The target was an acetyltransferase from Haemophilus.

Target sequence: MCNKKTISLNELIENLGIEETQRFLTFFQCSRNPDVEKFLVQKAIRFEQASAASTHLILNENGQILAYYALSFKEIRIEASKTLWKKLSGGLGAGNILKVFLIGQIAKNEAISNNPINLSTILDDIYQQIYLAKRSVGGRVIVLECEDHPNLISHYQKHGFQLLQTVEDENQLKTMFIVPAFK

Starting minibinder sequence: MKKFTYEEVINLLMKVFSKYTSGVARVEMGLQVNRLEEELEDKEFDPEEAIELVEELLREVMRRAARRGKYDILSEEDVDRILRELKERLR

Predicted structure:
């Protein structure tokens, strides 16, 4: 069992300062998805300081990054049956605009040999963070946006995510949602 | 005389260190371990040398945190506890 710990990027900045934090983030690698690597290494500190996203790092016992994710909020316009709308909105609200928690970034570190972390572990960690947030501001639905790739969609479906029809035009990404049980 | 590689000393250090420290402390220690790796990766340490290395790493993490005004990252009590346990394991 990995003795992992999760820290926020803000906590790291506050304790190590920007320069050492920046150096630490350069140890993350994700050649299979350069945009995810670029976000952490080049953008995440700026987004954290602006409170535009909240980035979290899952560390092994040696202080190395196993995985990271970035969380934020957004509004999405959905096309949903009456039944699905009630499930997603909690039976309240009007129209078809839904306020959701967004998993904006999620990635495993390729720089770690035999990295043991899996999607289930990362998602459990995300759900713990969102549970804390919802206690202060409410919220039910978690979404992610992924490429329209059958294997990737199936992978998230195996973890309880479902496709969600949105009204967004020009969006080349598929929106998937989950309403996790927080009890 | 029993000898340890750098990797073996660091693995033992981090096993004990992580029991008593925050994730931020792990990051700082990992940075210091990485900084020394090129110099020390091919060296061997007897138990006394291994303890000296571990103490220097612990003190460096503490000193760096103190320069930033962060005294709760690694306390003297934490250092003492970690060193006592490591001395037993490196005998």
């Amino acid at each position: 069992m990995c003795n992992k710990k999760t820290i926020s990027l803000n906590e790291l900045i506050e304790n190590l300062g920007i320069e050492e934090t920046q150096r630490f983030l350069t140890f993350f690698q994700c050649s299979r998805n350069p945009d995810v690597e670029k976000f952490l290494v080049q953008k995440a500190i700026r987004f954290e300081q602006a409170s535009a996203a909240s980035t979290h790092l899952i560390l092994n016992e040696n202080g190395q990054i196993l995985a990271y994710y970035a969380l934020s909020f957004k509004e999405i316009r959905i096309e949903a049956s009456k039944t699905l709308w009630k499930k997603l909105s909690g039976g309240l609200g009007a129209g078809n605009i839904l306020k959701v928690f967004l998993i904006g970034q999620i990635a495993k570190n390729e720089a770690i040999s035999n990295n043991p972390i899996n999607l289930s572990t990362i998602l459990d960690d995300i759900y713990q963070q969102i549970y804390l947030a919802k206690r202060s501001v409410g919220g039910r639905v978690i979404v992610l946006e992924c490429e329209d790739h059958p294997n990737l969609i199936s992978h998230y479906q195996k973890h309880g995510f479902q496709l969600l029809q949105t009204v967004e035009d020009e969006n080349q990404l598929k929106t998937m949602f989950i309403v996790p049980a927080f009890k | 005389m029993k000898k340890f590689t750098y990797e073996e000393v660091i693995n033992l250090l981090m096993k004990v260190f992580s029991k008593y420290t925050s994730g931020v402390a792990r990051v700082e220690m990992g940075l210091q371990v990485n900084r020394l790796e090129e110099e020390l990766e091919d060296k061997e340490f007897d138990p006394e040398e291994a303890i000296e290395l571990v103490e220097e790493l612990l003190r460096e993490v503490m000193r760096r945190a103190a320069r930033r005004g962060k005294y709760d990252i690694l306390s003297e009590e934490d250092v003492d506890r970690i060193l006592r346990e490591l001395k037993e394991r490196l005998r």

All structures and effects on binding were computed with a model, not measured.

## Candidate 1: V27I/E28K/L31A

All three swaps lay in binder helix 2. V27 sat against the target's hydrophobic L12, L16, F24 and L59, while E28 touched target L16 and L31 touched target F24. In the prediction, the candidate came out far behind the starting design, which remained the template. The model could not place it reliably, so no contacts explained the loss.

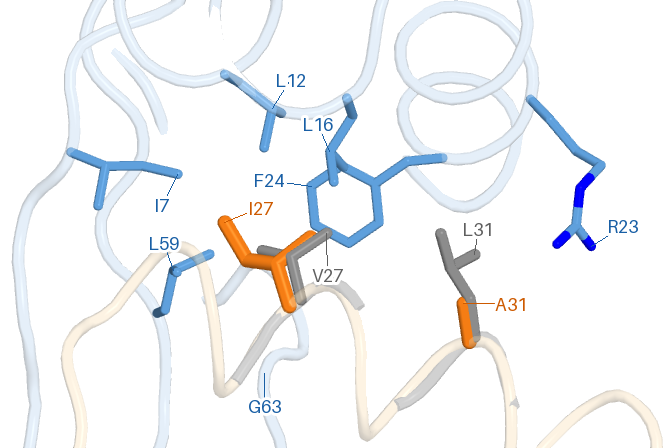
V27I and L31A overlaid on the template's pose (old side chains gray, new orange), with target L12, L16, F24 and L59 in blue. In every panel, a dashed line is a polar contact in that particular model; only those that persist from model to model count as bonds in the text.

## Candidate 2: S18I/T21Y/V27Y

Binder S18, in helix 1, touched target E61, loop residue T21 made a backbone hydrogen bond to target K5, and V27 occupied the hydrophobic patch. By the model, this candidate was far less likely to bind. No dependable pose emerged; tyrosine may have been too large for the patch, though its effect was not isolated.

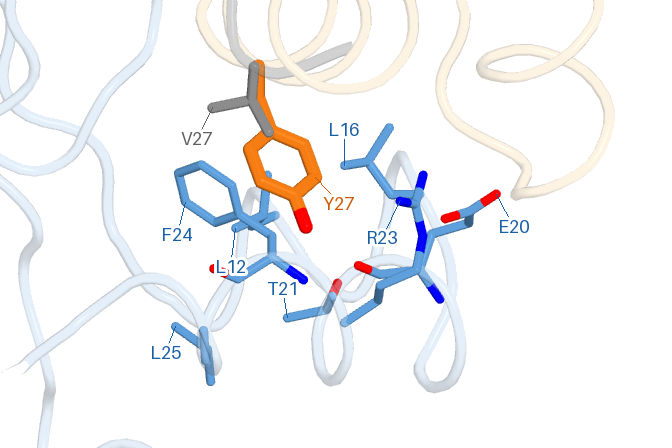
V27Y overlaid on the template's pose, near target L12, L16 and F24.

## Candidate 3: S22Q/V27D/E28D

Binder loop residue S22 only grazed target K5, while V27 and E28 both met target L16. The prediction put this candidate far behind, with no clear binding arrangement. Burying aspartate among leucines would plausibly have been costly, since a carboxylate needs water or polar partners.

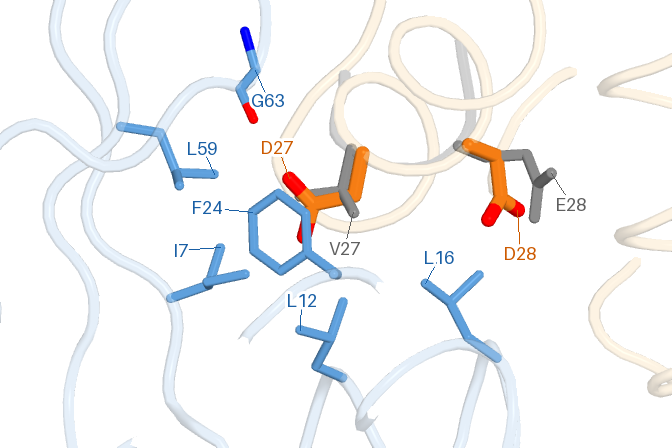
V27D and E28D overlaid on the template's pose, near target L12, L16 and F24.

## Candidate 4: R26V/V27E/K70R

Beside V27 in helix 2, binder R26 hydrogen-bonded to the backbone of target N3 and N60 and lay against target K5 and E61. Binder loop residue K70 touched target N15. Modelled binding became far less likely, and the pose was uncertain. A carboxylate facing the hydrophobic patch was again a suspect.

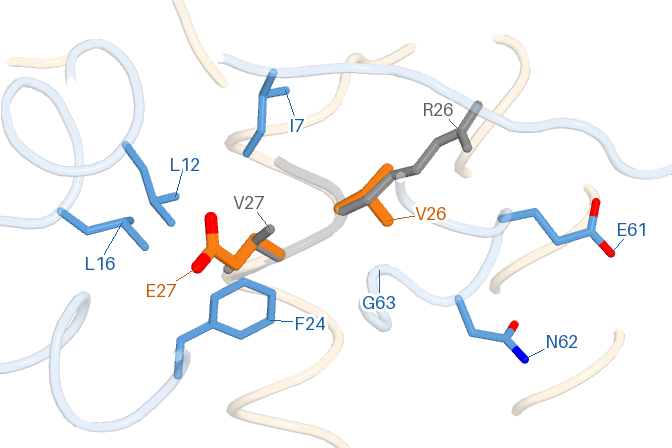
R26V and V27E overlaid on the template's pose, near target L12, F24 and E61.

## Candidate 5: R26F/V27K/N34G

These swaps replaced the binder's hydrogen-bonding R26, hydrophobic V27 and, further along helix 2, N34, which brushed target F27. The candidate fell far behind in the prediction and could not be placed with confidence. A buried lysine or a helix-loosening glycine could have contributed.

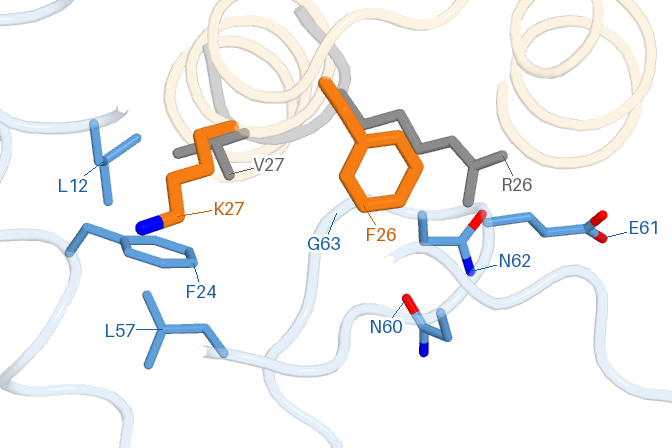
R26F and V27K overlaid on the template's pose, near target L12, F24 and N60.

## Candidate 6: R26K

Binder R26 made its hydrogen bonds close to the like charge of target K5. With lysine there, the model found binding far less likely. The bonds and packing disappeared, and binder V27 lost target L59. Lysine probably retained the repulsion without the interactions that had offset it.

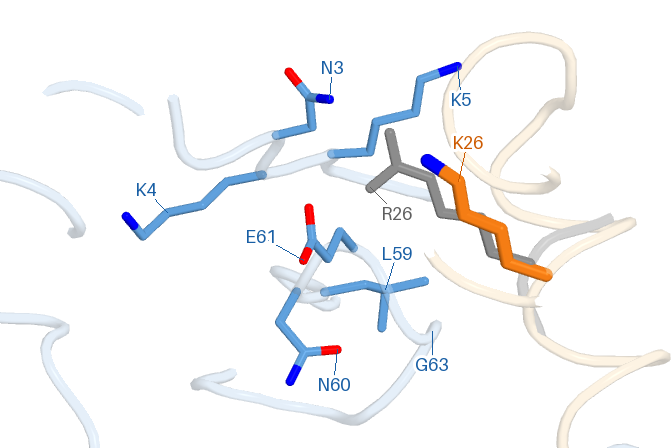
R26K with target N3, K5, N60 and E61.

## Candidate 7: R68S

Binder R68, in helix 3, lay across target N15 and L16. Serine came out behind in the prediction. It scarcely reached N15, and although binder L31 gained target E20, the short side chain seemed unable to cover this edge of the site.

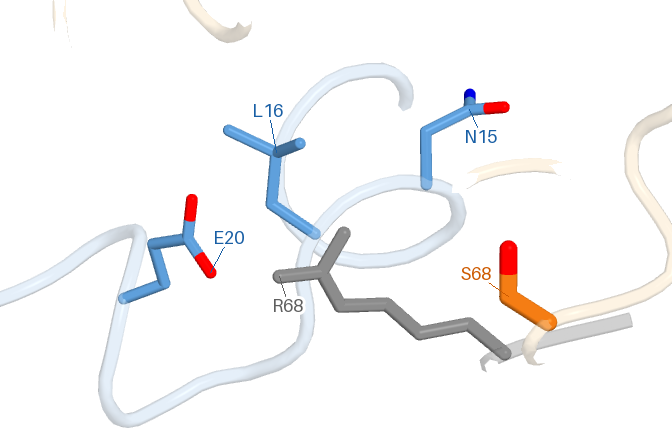
R68S with target N15, L16 and E20.

## Candidate 8: G23F/V24I/N34L

In binder helix 2, G23 skimmed target K5, I7 and L59, V24 touched target E11 and N15, and N34 brushed target F27. The combination was less likely to bind, by the model.

The new F23 reached target K4, K5, L59 and E61, and L34 settled against F27, but I24 kept only N15. Binder S18 lost its contact, T21 lost its hydrogen bond, and R26 exchanged target N3 for E61 as a backbone partner. The added bulk may have displaced the neighboring loop.

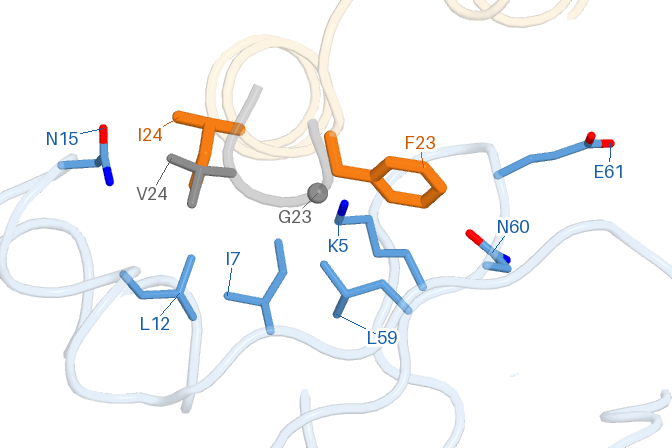
G23F and V24I with target K5, I7, N15 and L59.

## Candidate 9: E28P/L31I/R68K

Binder E28 touched target L16, L31 touched target F24, and R68 spanned target N15 and L16. This candidate trailed the template in the prediction. P28 and K68 both held L16, but I31 met target E20 instead of F24. Binder V24 gained packing, while T21 lost its hydrogen bond and V27 lost target L59. Proline and β-branched isoleucine may have altered how helix 2 sat.

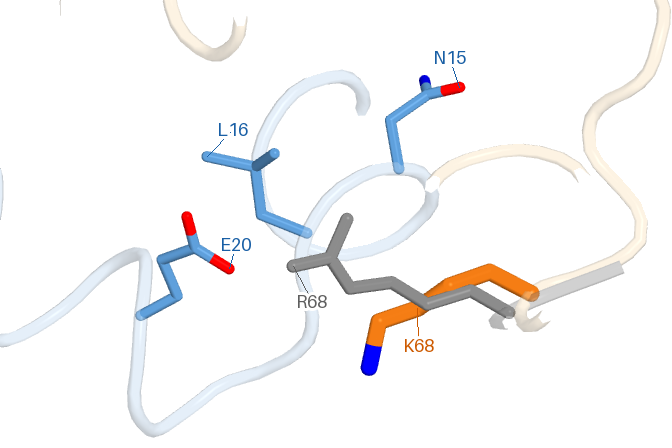
R68K with target N15, L16 and E20.

## Candidate 10: S18N

Binder S18 rested against target E61. Asparagine made predicted binding less likely. It gained a hydrogen bond to the E61 backbone, but binder M14, T21 and V27 lost target N62, K5 and L16, respectively. The new bond apparently came at the expense of the wider fit.

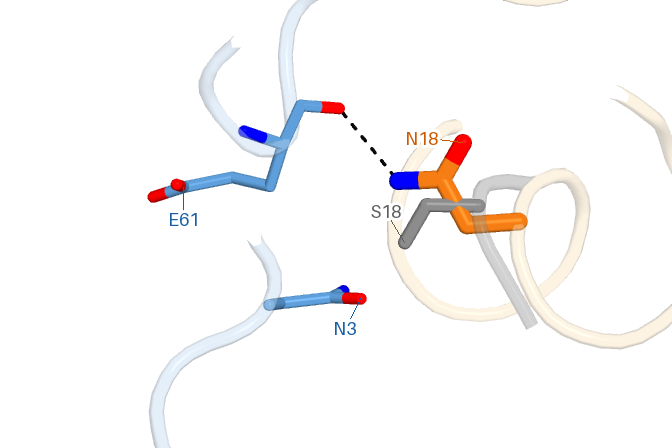
S18N with target N3 and E61.

## Candidate 11: K70L

Binder K70 leaned on target N15 from the loop after helix 3. Leucine came out far behind in the prediction. It still touched N15, so the contacts did not explain the drop.

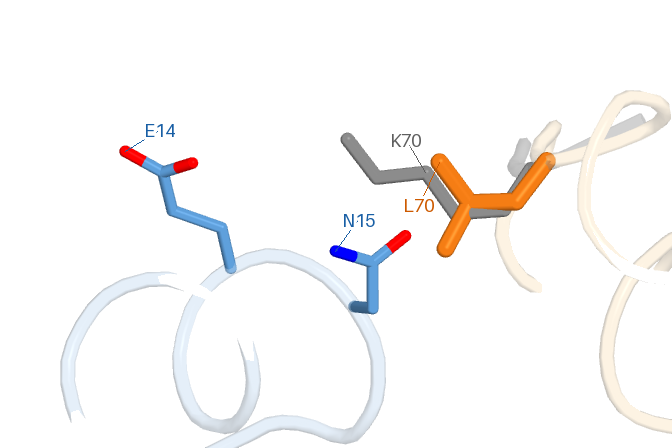
K70L with target E14 and N15.

## Candidate 12: L31E

Binder L31 lay against the ring of target F24. The model rated the glutamate version far less likely to bind. E31 found no lasting partner, and binder V27 lost target L16 and L59. The charge probably favored solvent over the ring, loosening the adjacent hydrophobic packing.

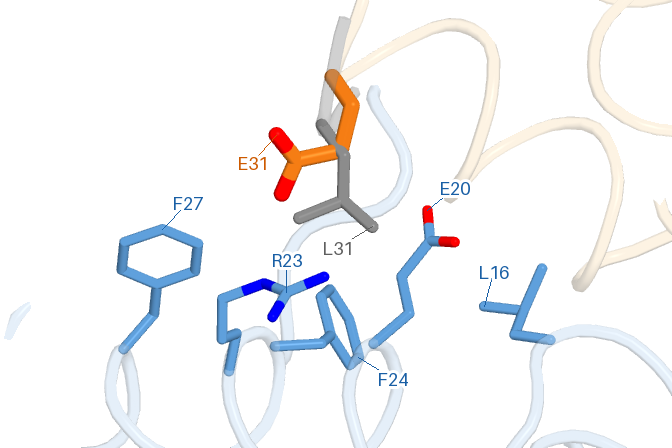
L31E with target L16, E20, R23 and F24.

## Candidate 13: M14E/R26T/K70S

Binder M14, in helix 1, touched target N62, R26 bonded to the target backbone, and K70 touched target N15. The prediction left this candidate far behind, without a trustworthy pose. Several parts of the rim may have weakened together, but no single swap could be blamed.

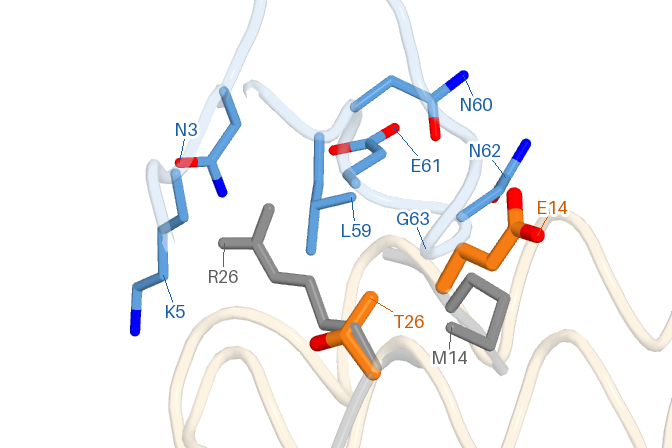
R26T and M14E overlaid on the template's pose, near target K5, N60 and N62.

## Candidate 14: G30F

Binder G30, in helix 2, made only glancing contact with target N62. Phenylalanine came out ahead in the prediction, and this candidate became the template.

The ring lay against target F24, F27, G63 and Q64. Binder L31 gained target R23, and N34 hydrogen-bonded to R23 and met F27, while binder E28 largely lost target L16. The ring probably filled space that glycine had left empty, extending the hydrophobic interface onto the target's aromatic pair.

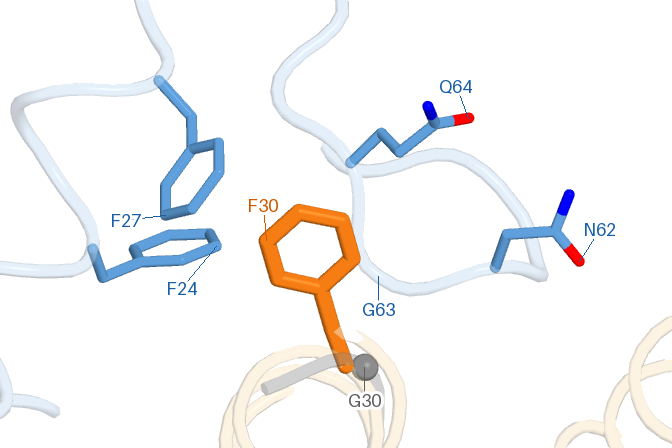
G30F with target F24, F27, G63 and Q64.

## Candidate 15: S18H

In the new template, binder S18 hydrogen-bonded to target N3 and touched target E61. By the model, the histidine version was less likely to bind. It touched both residues without the bond. Despite some added packing elsewhere, binder R26 and N34 lost hydrogen bonds to target N3 and R23, respectively. As with asparagine, a larger residue seemed to disturb the surrounding fit.

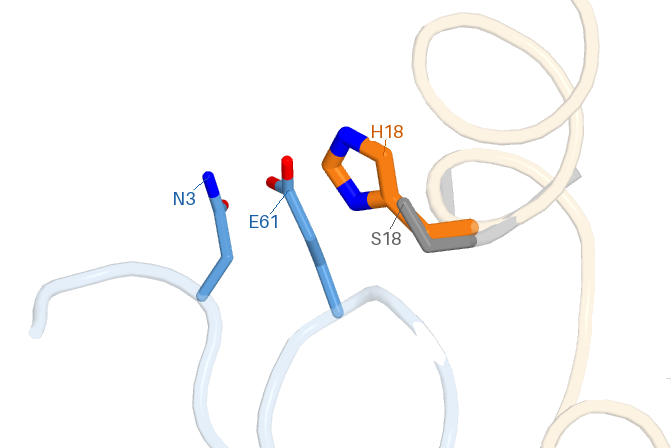
S18H with target N3 and E61.

## Candidate 16: S75T

Binder loop residue S75 had no persistent contact with the target. The candidate came out about level in the prediction, and the swap was not kept. Threonine made no stable contact either, which probably explained the indifference.

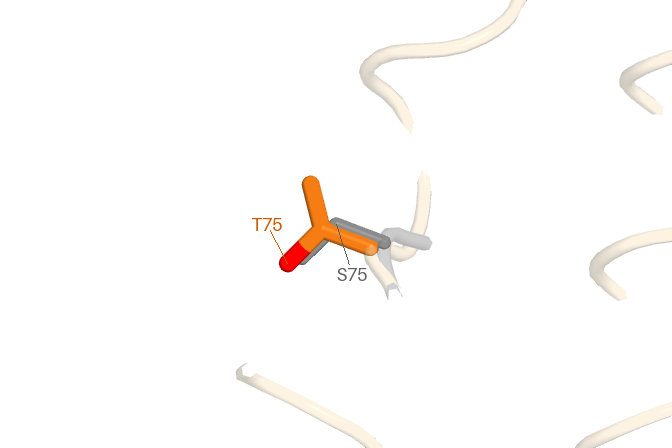
S75T, with no target residue near enough to draw.

## Candidate 17: V24W

Binder V24 sat against target E11 and N15. The prediction placed tryptophan behind. It touched target N15 and L16, while binder V27 lost target L59 and binder I73 lost N15. The indole was probably too bulky to let its neighbors stay seated.

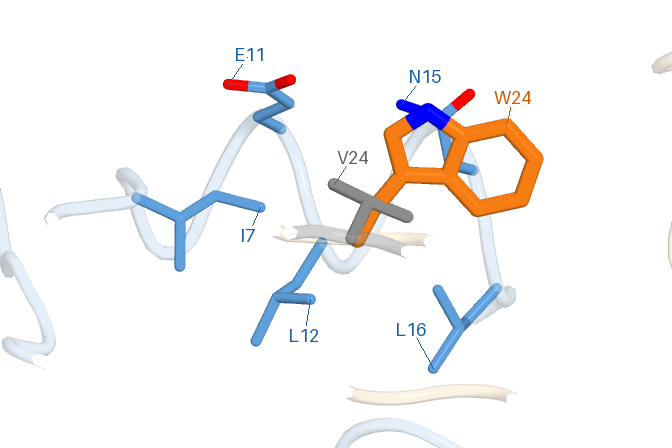
V24W with target E11, N15 and L16.

## Candidate 18: G23A/R26I/E28A

Binder G23 lightly touched target K5, I7 and L59, R26 bonded to target N3 and N60 beside the positive K5, and E28 grazed target L16. Together the swaps made binding more likely, by the model, and all were kept.

A23 nestled against K5 and I7, I26 touched K5 without arginine's hydrogen bonds, and A28 still only grazed L16. Binder S18 gained a backbone hydrogen bond to K5 and V24 gained I7 and L16, although V27 lost L59. Relief of charge repulsion and alanine's preference for helices may both have helped, but no swap was tested alone.

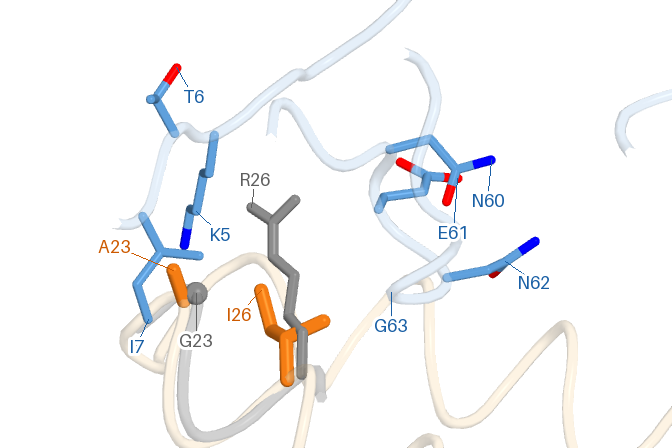
R26I and G23A with target K5, I7, N60 and E61.

## The resulting design

Candidate 18 was the best overall. It carried G23A/R26I/E28A/G30F and came out far ahead of the start in the prediction, with a confidently modelled interface.

Final sequence: MKKFTYEEVINLLMKVFSKYTSAVAIVAMFLQVNRLEEELEDKEFDPEEAIELVEELLREVMRRAARRGKYDILSEEDVDRILRELKERLR

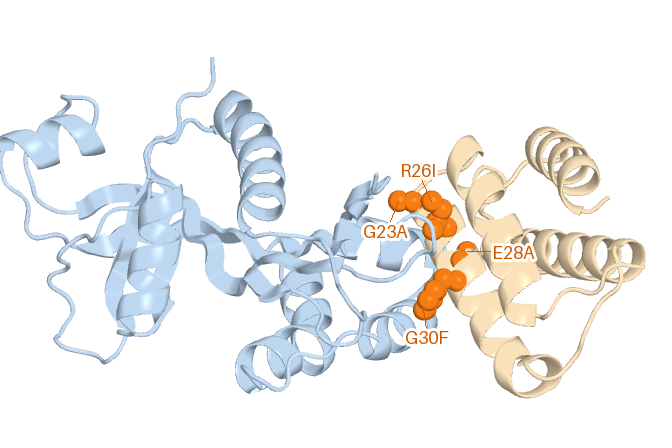
The final complex, with the target pale blue, the binder pale orange and the G23A/R26I/E28A/G30F side chains as orange spheres.

## What the target wanted

The predictions favored a hydrophobic face on binder helix 2: valine at 27 against target L12, L16 and F24, phenylalanine at 30 against target F24 and F27, and leucine at 31 beside F24. Toward target K5 and I7, they favored compact residues at binder 23 and 24 and uncharged isoleucine at 26, with A23 and I26 supported only in combination with A28.

At the rim, they favored keeping binder S18 and T21, with their backbone bonds to target K5, and the long, basic R68 and K70 near target N15. Binder N34 added a hydrogen bond to target R23, and binder R35 a salt bridge to target E20.

They disfavored larger residues at binder 18 and 24, lysine at 26, glutamate at 31, serine at 68 and leucine at 70. Every candidate that replaced V27 fell far behind, though always alongside other swaps.